# Side-chain recognition between a nanobody and an HPt domain-containing protein

The target is an HPt domain-containing protein from Ferruginibacter.

Target sequence: MYEAPITIDLSYLYSLTGGDKTFEHMLLTSTVMEVDIMVSGLKAAWESEEPAGIRKYAHSLVSVSAIAGMQQVEGWSRIIDQDFADGKFHPELTELVDNIIASWPAAKSQLEAVIADATSEAGISD

Starting nanobody, numbered sequentially along the chain: QVQLVESGGGLVQPGRSLRLSCAASGYTFRPVIMAWYRQAPGKQRELVASIVLSGDTNYADSVKGRFTISRDNGKNTVYLQMNSLKPEDTAVYYCNVDGRDYWGQGTQVTVSS

Predicted structure:
Amino acid sequence: MYEAPITIDLSYLYSLTGGDKTFEHMLLTSTVMEVDIMVSGLKAAWESEEPAGIRKYAHSLVSVSAIAGMQQVEGWSRIIDQDFADGKFHPELTELVDNIIASWPAAKSQLEAVIADATSEAGISD
Amino acid sequence: QVQLVESGGGLVQPGRSLRLSCAASGYTFRPVIMAWYRQAPGKQRELVASIVLSGDTNYADSVKGRFTISRDNGKNTVYLQMNSLKPEDTAVYYCNVDGRDYWGQGTQVTVSS
Repeated sequence: MYEAPITIDLSYLYSLTGGDKTFEHMLLTSTVMEVDIMVSGLKAAWESEEPAGIRKYAHSLVSVSAIAGMQQVEGWSRIIDQDFADGKFHPELTELVDNIIASWPAAKSQLEAVIADATSEAGISD
Repeated sequence: QVQLVESGGGLVQPGRSLRLSCAASGYTFRPVIMAWYRQAPGKQRELVASIVLSGDTNYADSVKGRFTISRDNGKNTVYLQMNSLKPEDTAVYYCNVDGRDYWGQGTQVTVSS
């Protein structure tokens, strides 16, 4: 049985928002939506063996995964981005792509729980 | 490679307005957060304003009510409308995307009589 849990540390996201809880909620919500799009796009580009698409989504995932507190996803994405810079398909990186794809559903659920808690708190105290 | 090009700075009298713009190129997806920072000679760079992809904004206290940040998501471009400029606003202004350590040349804003 395989599981690819990742650690989420939102300290970077909080450093970007200056402690404004409503702004943190909006940033995190937008970030989750963008990661969802990028993971879906990476999966499709990988299945089509399209080097330009793979690099495009991996490149974007470096930034948004860092904001989302997913340092492992950031690291995997950085390697893919760097190795696809030559425009060739690198099938040896399948494990990194699989780790990104496999880790996202659980990470998304964890981030959505944080968003739900922040929505409850944004109108009262923060 | 990501490139940031700031423009719109200049020399203006106190009380006047300027509009800054910054285009991010080499970034294939929309930045989740865009920001303006400024740095005066001998001081640390400071955050001025931020805007998320949804349009929500955050401002430093010293510029609230005077500055307005906006973005054009179709062009990966961020703007800063600076009204009621004061000598204290004199600085080089830099844009930033997603908090990354990428910086352009900046654009000089000088407010003096």

Every structure and effect described here is computed, not measured.

## CDR1 and the target helices

The first mutant, T28I in CDR1, is predicted to strengthen binding over the starting nanobody. Threonine only grazes target K56 and S60, and isoleucine only grazes H59. The benefit may be indirect, since neighbouring binder Y27 trades a hydrogen bond to target S63 for packing against R55 and H59 and a backbone hydrogen bond to H59. This mutant becomes the reference, the design on which further substitutions are made and judged.

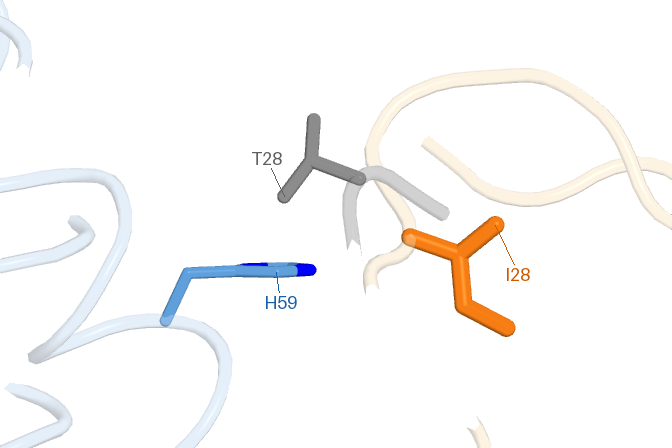
T28I beside target H59, with the old binder overlaid on the new pose (old side chain gray, new orange, target blue). Here and below, any dashes link polar atoms that lie close in one sampled model; the description keeps to bonds found in a majority of the models.

Combining Y27S and V32S is predicted to weaken binding greatly. In the reference, Y27 lies against target R55 and H59, and V32 against E34. Serine probably cannot cover either surface, but the mutant has no reliable pose to inspect.

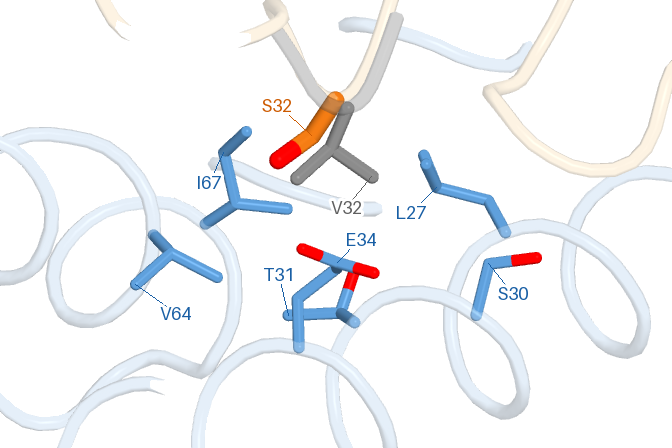
V32S overlaid on the reference pose, near target S30, T31 and E34.

## CDR3 and target Y12

D98N leaves predicted binding essentially unchanged and is not adopted. Asparagine keeps the backbone hydrogen bond to target Y12 and the packing against S63 and I67, suggesting that the negative charge is dispensable.

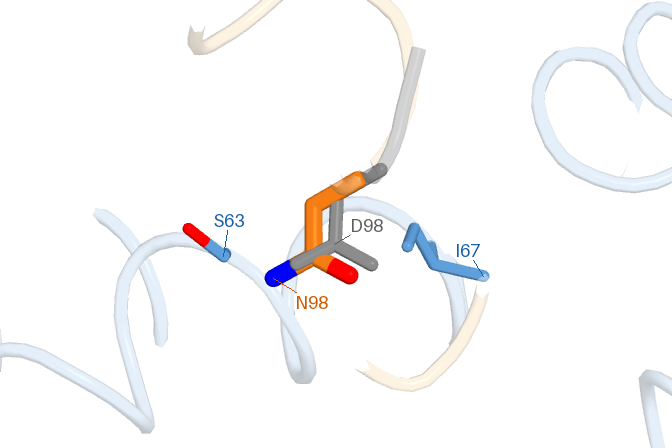
D98N beside target S63 and I67.

Next door, G99L is predicted to weaken binding. Leucine retains the backbone bond to target Y12 and adds packing against Y12 and L16, but binder I33 loses target L16 and binder V52 loses target F23. The added bulk may displace better contacts.

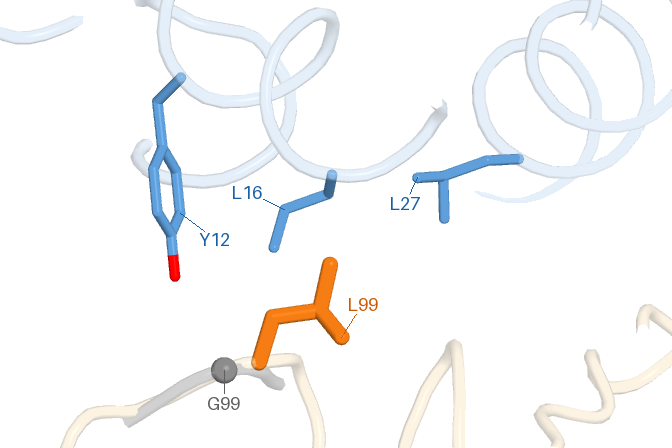
G99L with target Y12, L16 and L27.

## The hydrophobic surface from target F23 to I67

For V32A with D56S, binding is predicted to weaken sharply. The original side chains touch target E34 and M26, respectively. Shortening them may remove useful packing, but this mutant cannot be placed with confidence, and neither substitution can be singled out.

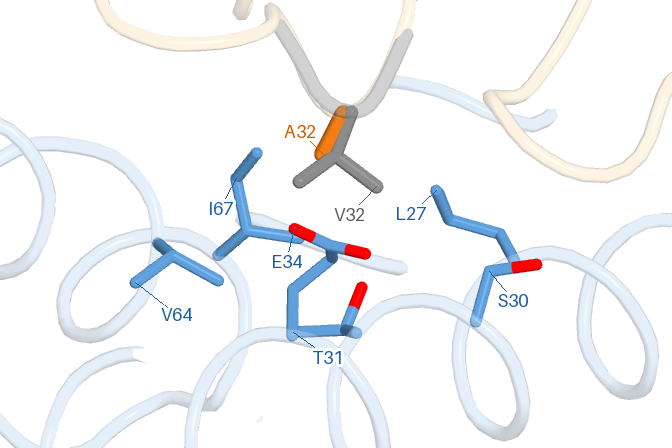
V32A overlaid on the reference pose, near target S30, E34 and V64.

Together, I33L in CDR1 and N58F in CDR2 are predicted to strengthen binding. Position 33 keeps target F23 and L27 while releasing L16. Position 58 gives up a hydrogen bond to the backbone of target T17 and rests against D20 and F23, and binder V52 moves from target F23 to M26 and S30. An aromatic ring plausibly suits this largely nonpolar patch, although the credit belongs to the pair. Both substitutions enter the reference.

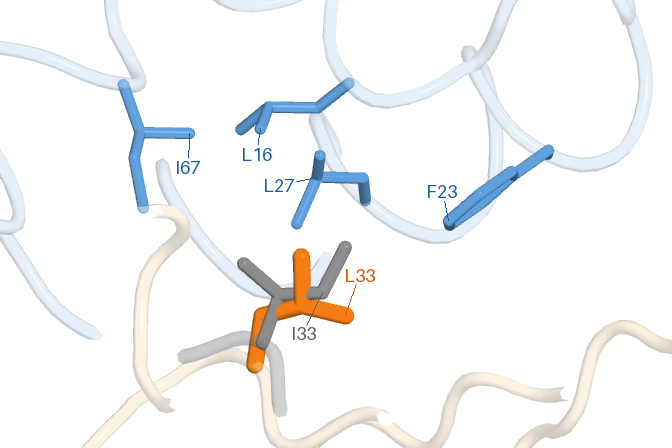
I33L among target L16, F23, L27 and I67.

D98I is predicted to weaken binding substantially. Isoleucine touches target L16 and I67 but loses the Y12 backbone bond and the S63 contact, while binder L33 and S50 leave target F23. A new salt bridge from binder R100 to target D81 does not appear to compensate. Since asparagine is tolerated, position 98 seems to need a compact polar side chain.

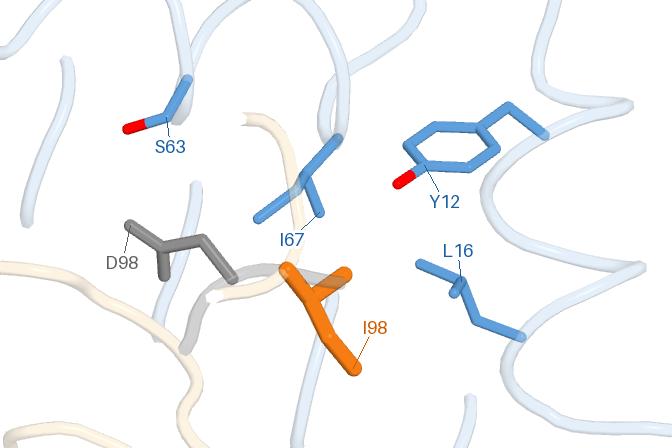
D98I with target Y12, L16, S63 and I67.

With F58P, binding is predicted to weaken markedly. Proline still meets target F23 but no longer reaches D20, and binder V52 loses target M26 and S30. Both the smaller surface and the constrained backbone could contribute.

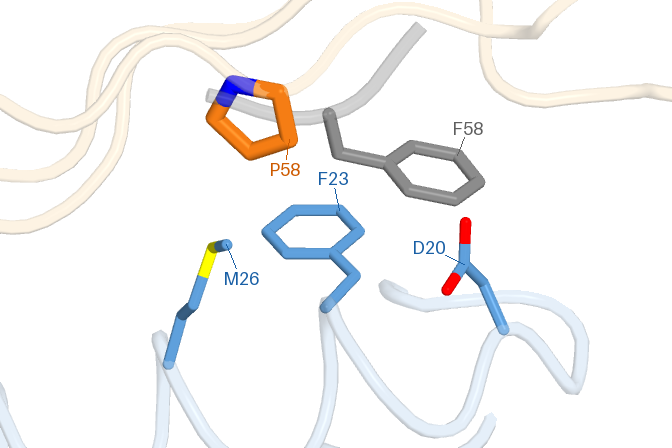
F58P facing target D20, F23 and M26.

The double mutant Y27S and D98P is predicted to weaken binding severely. Serine merely brushes target H59, where tyrosine engages both R55 and H59. Proline touches target L16 in place of Y12, S63 and I67. Both sites lose hydrogen bonds, so either could account for the decline.

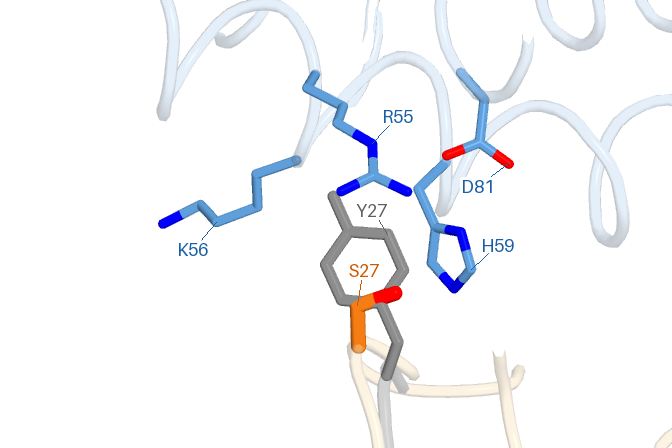
Y27S near target R55, K56, H59 and D81.

Adding a hydroxyl through F58Y is predicted to weaken binding. Tyrosine keeps the packing against target D20 and F23, adds M26 and forms a hydrogen bond to D20. These contacts do not explain the result, though the cost of stripping water from the polar groups might.

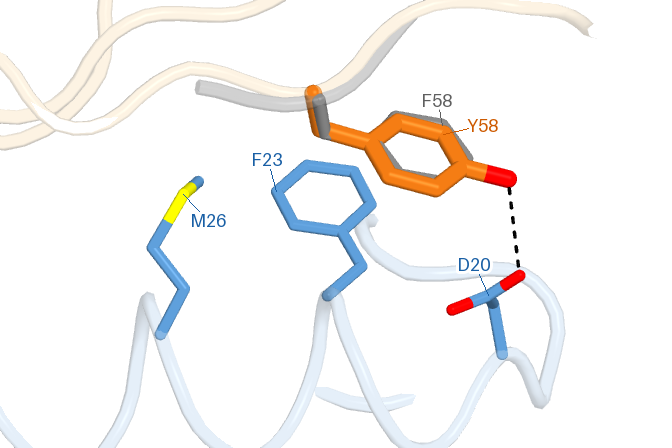
F58Y facing target D20, F23 and M26.

## Around target S60 and S63

Pairing F29S in CDR1 with R100A in CDR3 is predicted to strengthen binding. Phenylalanine contacts target M38 and K56 and makes a backbone hydrogen bond to S60, whereas serine simply sits against S60. Alanine gives up arginine's hydrogen bond to target S63 and scarcely reaches Y12, but it removes a positive charge near target R78.

Elsewhere, binder D98 gains a hydrogen bond to target S63, and binder Y27 and F58 reach target D81 and M26, respectively. Reduced repulsion, a closer fit or both may be responsible. The two substitutions are carried forward in the reference.

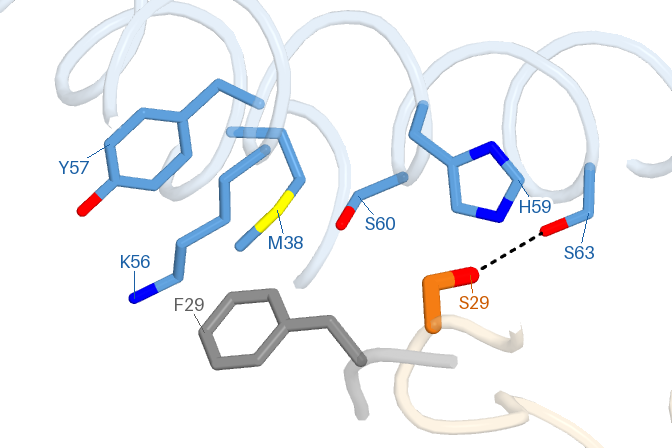
F29S with target M38, K56, Y57 and S60.

## CDR2 along the target helix from F23 to E34

V52L is predicted to weaken binding greatly. Valine fits against target M26, L27 and S30. Leucine exchanges S30 for F23, and binder F58 loses target M26. Both side chains are hydrophobic, so the difficulty is probably one of size and shape.

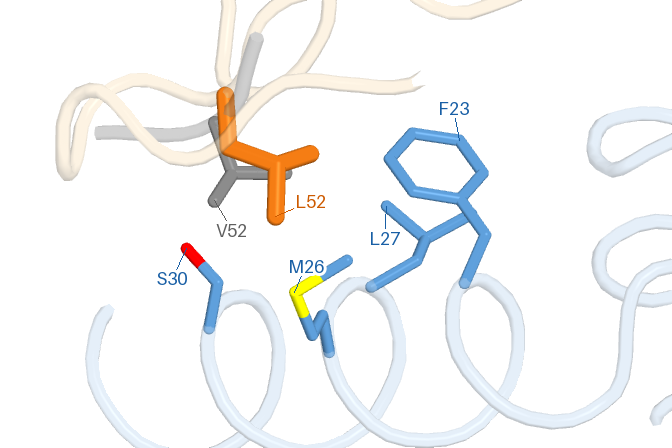
V52L among target F23, M26, L27 and S30.

When S50L accompanies L53S, binding is predicted to weaken sharply. Position 50 still touches target F23, and serine at 53 keeps the E34 contact while adding a hydrogen bond to it. The losses lie elsewhere: binder Y27 and F58 no longer pack against target D81 and M26, which hints at a poorer overall fit.

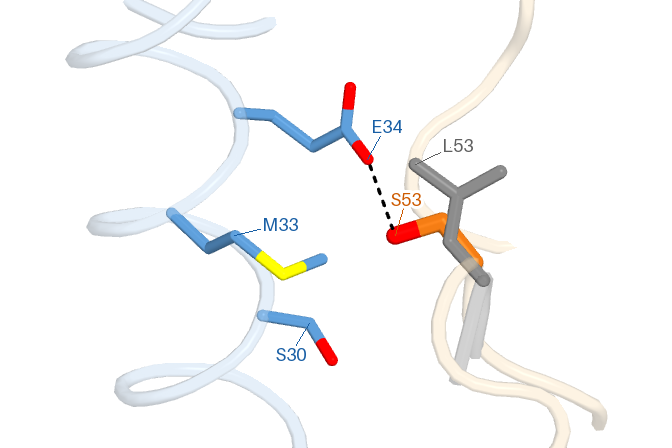
L53S beside target S30, M33 and E34.

## The target R55–H59 patch and the F23 surface

Y27F with I28L is predicted to weaken binding substantially. Tyrosine forms hydrogen bonds to target R55 and D81, but phenylalanine holds no stable contact, and binder L28 takes over the packing against target R55 and H59. The hydroxyl may anchor the ring among these charged residues, although this pair does not isolate its role.

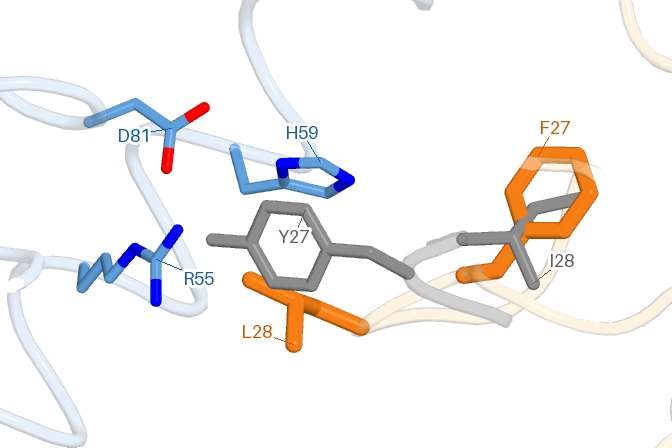
Y27F and I28L with target R55, H59 and D81.

Introducing two charges, F58K and G99D, is predicted to weaken binding severely. Lysine touches target T17 and F23 but gives up D20 and M26. Aspartate packs against target Y12 and hydrogen-bonds to it, replacing glycine's backbone bond. The nanobody shifts and its Y27 loses hydrogen bonds to target R55 and H59, so the disturbance seems to spread across the interface.

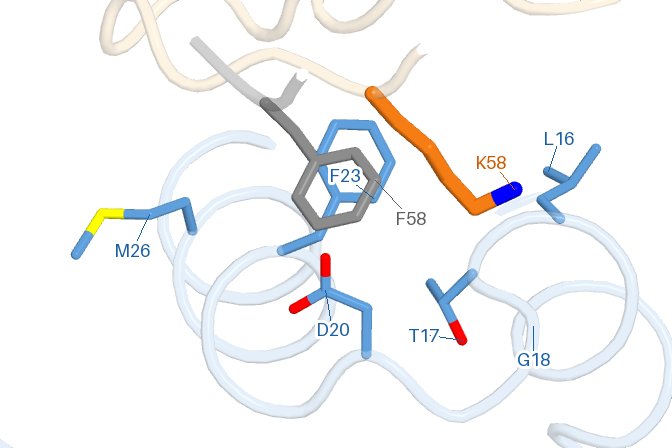
F58K near target T17, D20, F23 and M26.

In the mutant carrying S50K and D98G, binding is predicted to weaken markedly. Lysine keeps target F23 and adds a hydrogen bond to the L16 backbone, but glycine retains only faint contact with Y12, S63 and I67. The pose moves, detaching binder Y27 from target R55. Crowding at 50 and a looser CDR3 are both plausible causes.

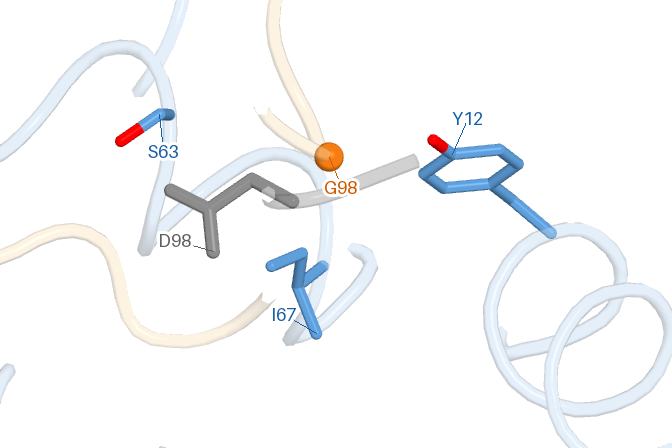
D98G with target Y12, S63 and I67.

Y27L combined with L33M is predicted to weaken binding greatly. Leucine at 27 finds no lasting contact, probably because it cannot reproduce tyrosine's polar interactions. Methionine keeps target F23 and L27 but misses L16, which binder L33 touches in the current reference. The salt bridge from binder R30 to target E34 also disappears.

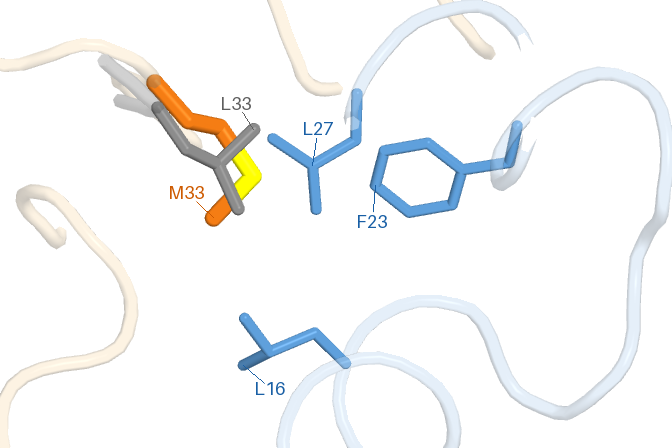
L33M among target L16, F23 and L27.

The pair S50T and D56S is predicted to weaken binding sharply. The two positions keep their respective contacts with target F23 and M26, so local packing offers no explanation. Farther away, binder Y27 loses its hold on target R55 and its backbone bond to H59.

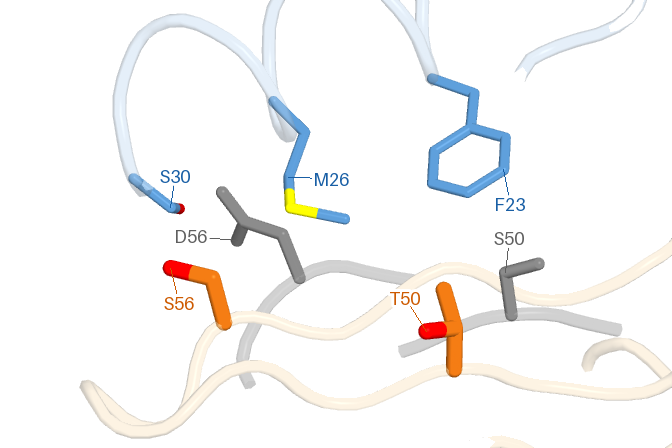
S50T and D56S beside target F23, M26 and S30.

With Y27A and L33F, binding is predicted to weaken substantially. Alanine loses target R55 and D81 and only skims H59. Phenylalanine meets target F23 and L27 but not L16, and binder V52 loses target L27. Crowding by the larger ring may compound the loss of tyrosine.

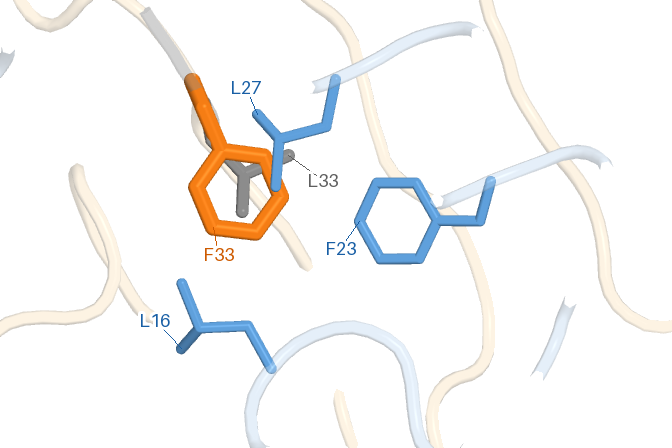
L33F among target L16, F23 and L27.

## The interface as a whole

The best design carries T28I, F29S, I33L, N58F and R100A. It has a confidently modelled interface and is predicted to bind far more strongly than the starting nanobody.

Final sequence: QVQLVESGGGLVQPGRSLRLSCAASGYISRPVLMAWYRQAPGKQRELVASIVLSGDTFYADSVKGRFTISRDNGKNTVYLQMNSLKPEDTAVYYCNVDGADYWGQGTQVTVSS

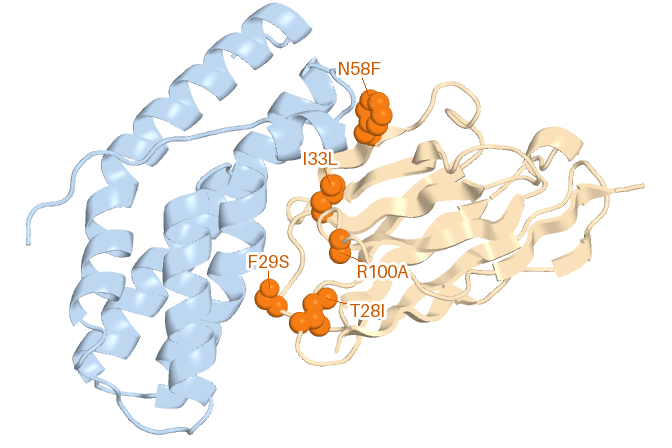
The final complex, with the target pale blue, the binder pale orange and the substituted side chains as orange spheres.

The predictions favor a closely fitted hydrophobic surface supported by polar contacts. Against target L16, F23, M26 and L27, the preferred binder residues are leucine at 33, valine at 52 and phenylalanine at 58, with a small serine at 50. Binder Y27 supplies a ring and hydrogen bonds for target R55, H59 and D81. Every mutant replacing it fares much worse, though each also carries a second substitution. Binder R30, V32 and L53 gather around target E34.

In CDR3, the predictions favor a compact polar residue at 98 and glycine at 99, preserving the backbone bonds to target Y12. They also favor isoleucine at 28 and, as a pair, small neutral residues at 29 and 100. They argue against extra bulk at 52 or 99, isoleucine at 98, and proline or tyrosine at 58. On this target, an added hydrogen bond or nonpolar contact is no guarantee of stronger predicted binding, especially when it unsettles the contacts already in place.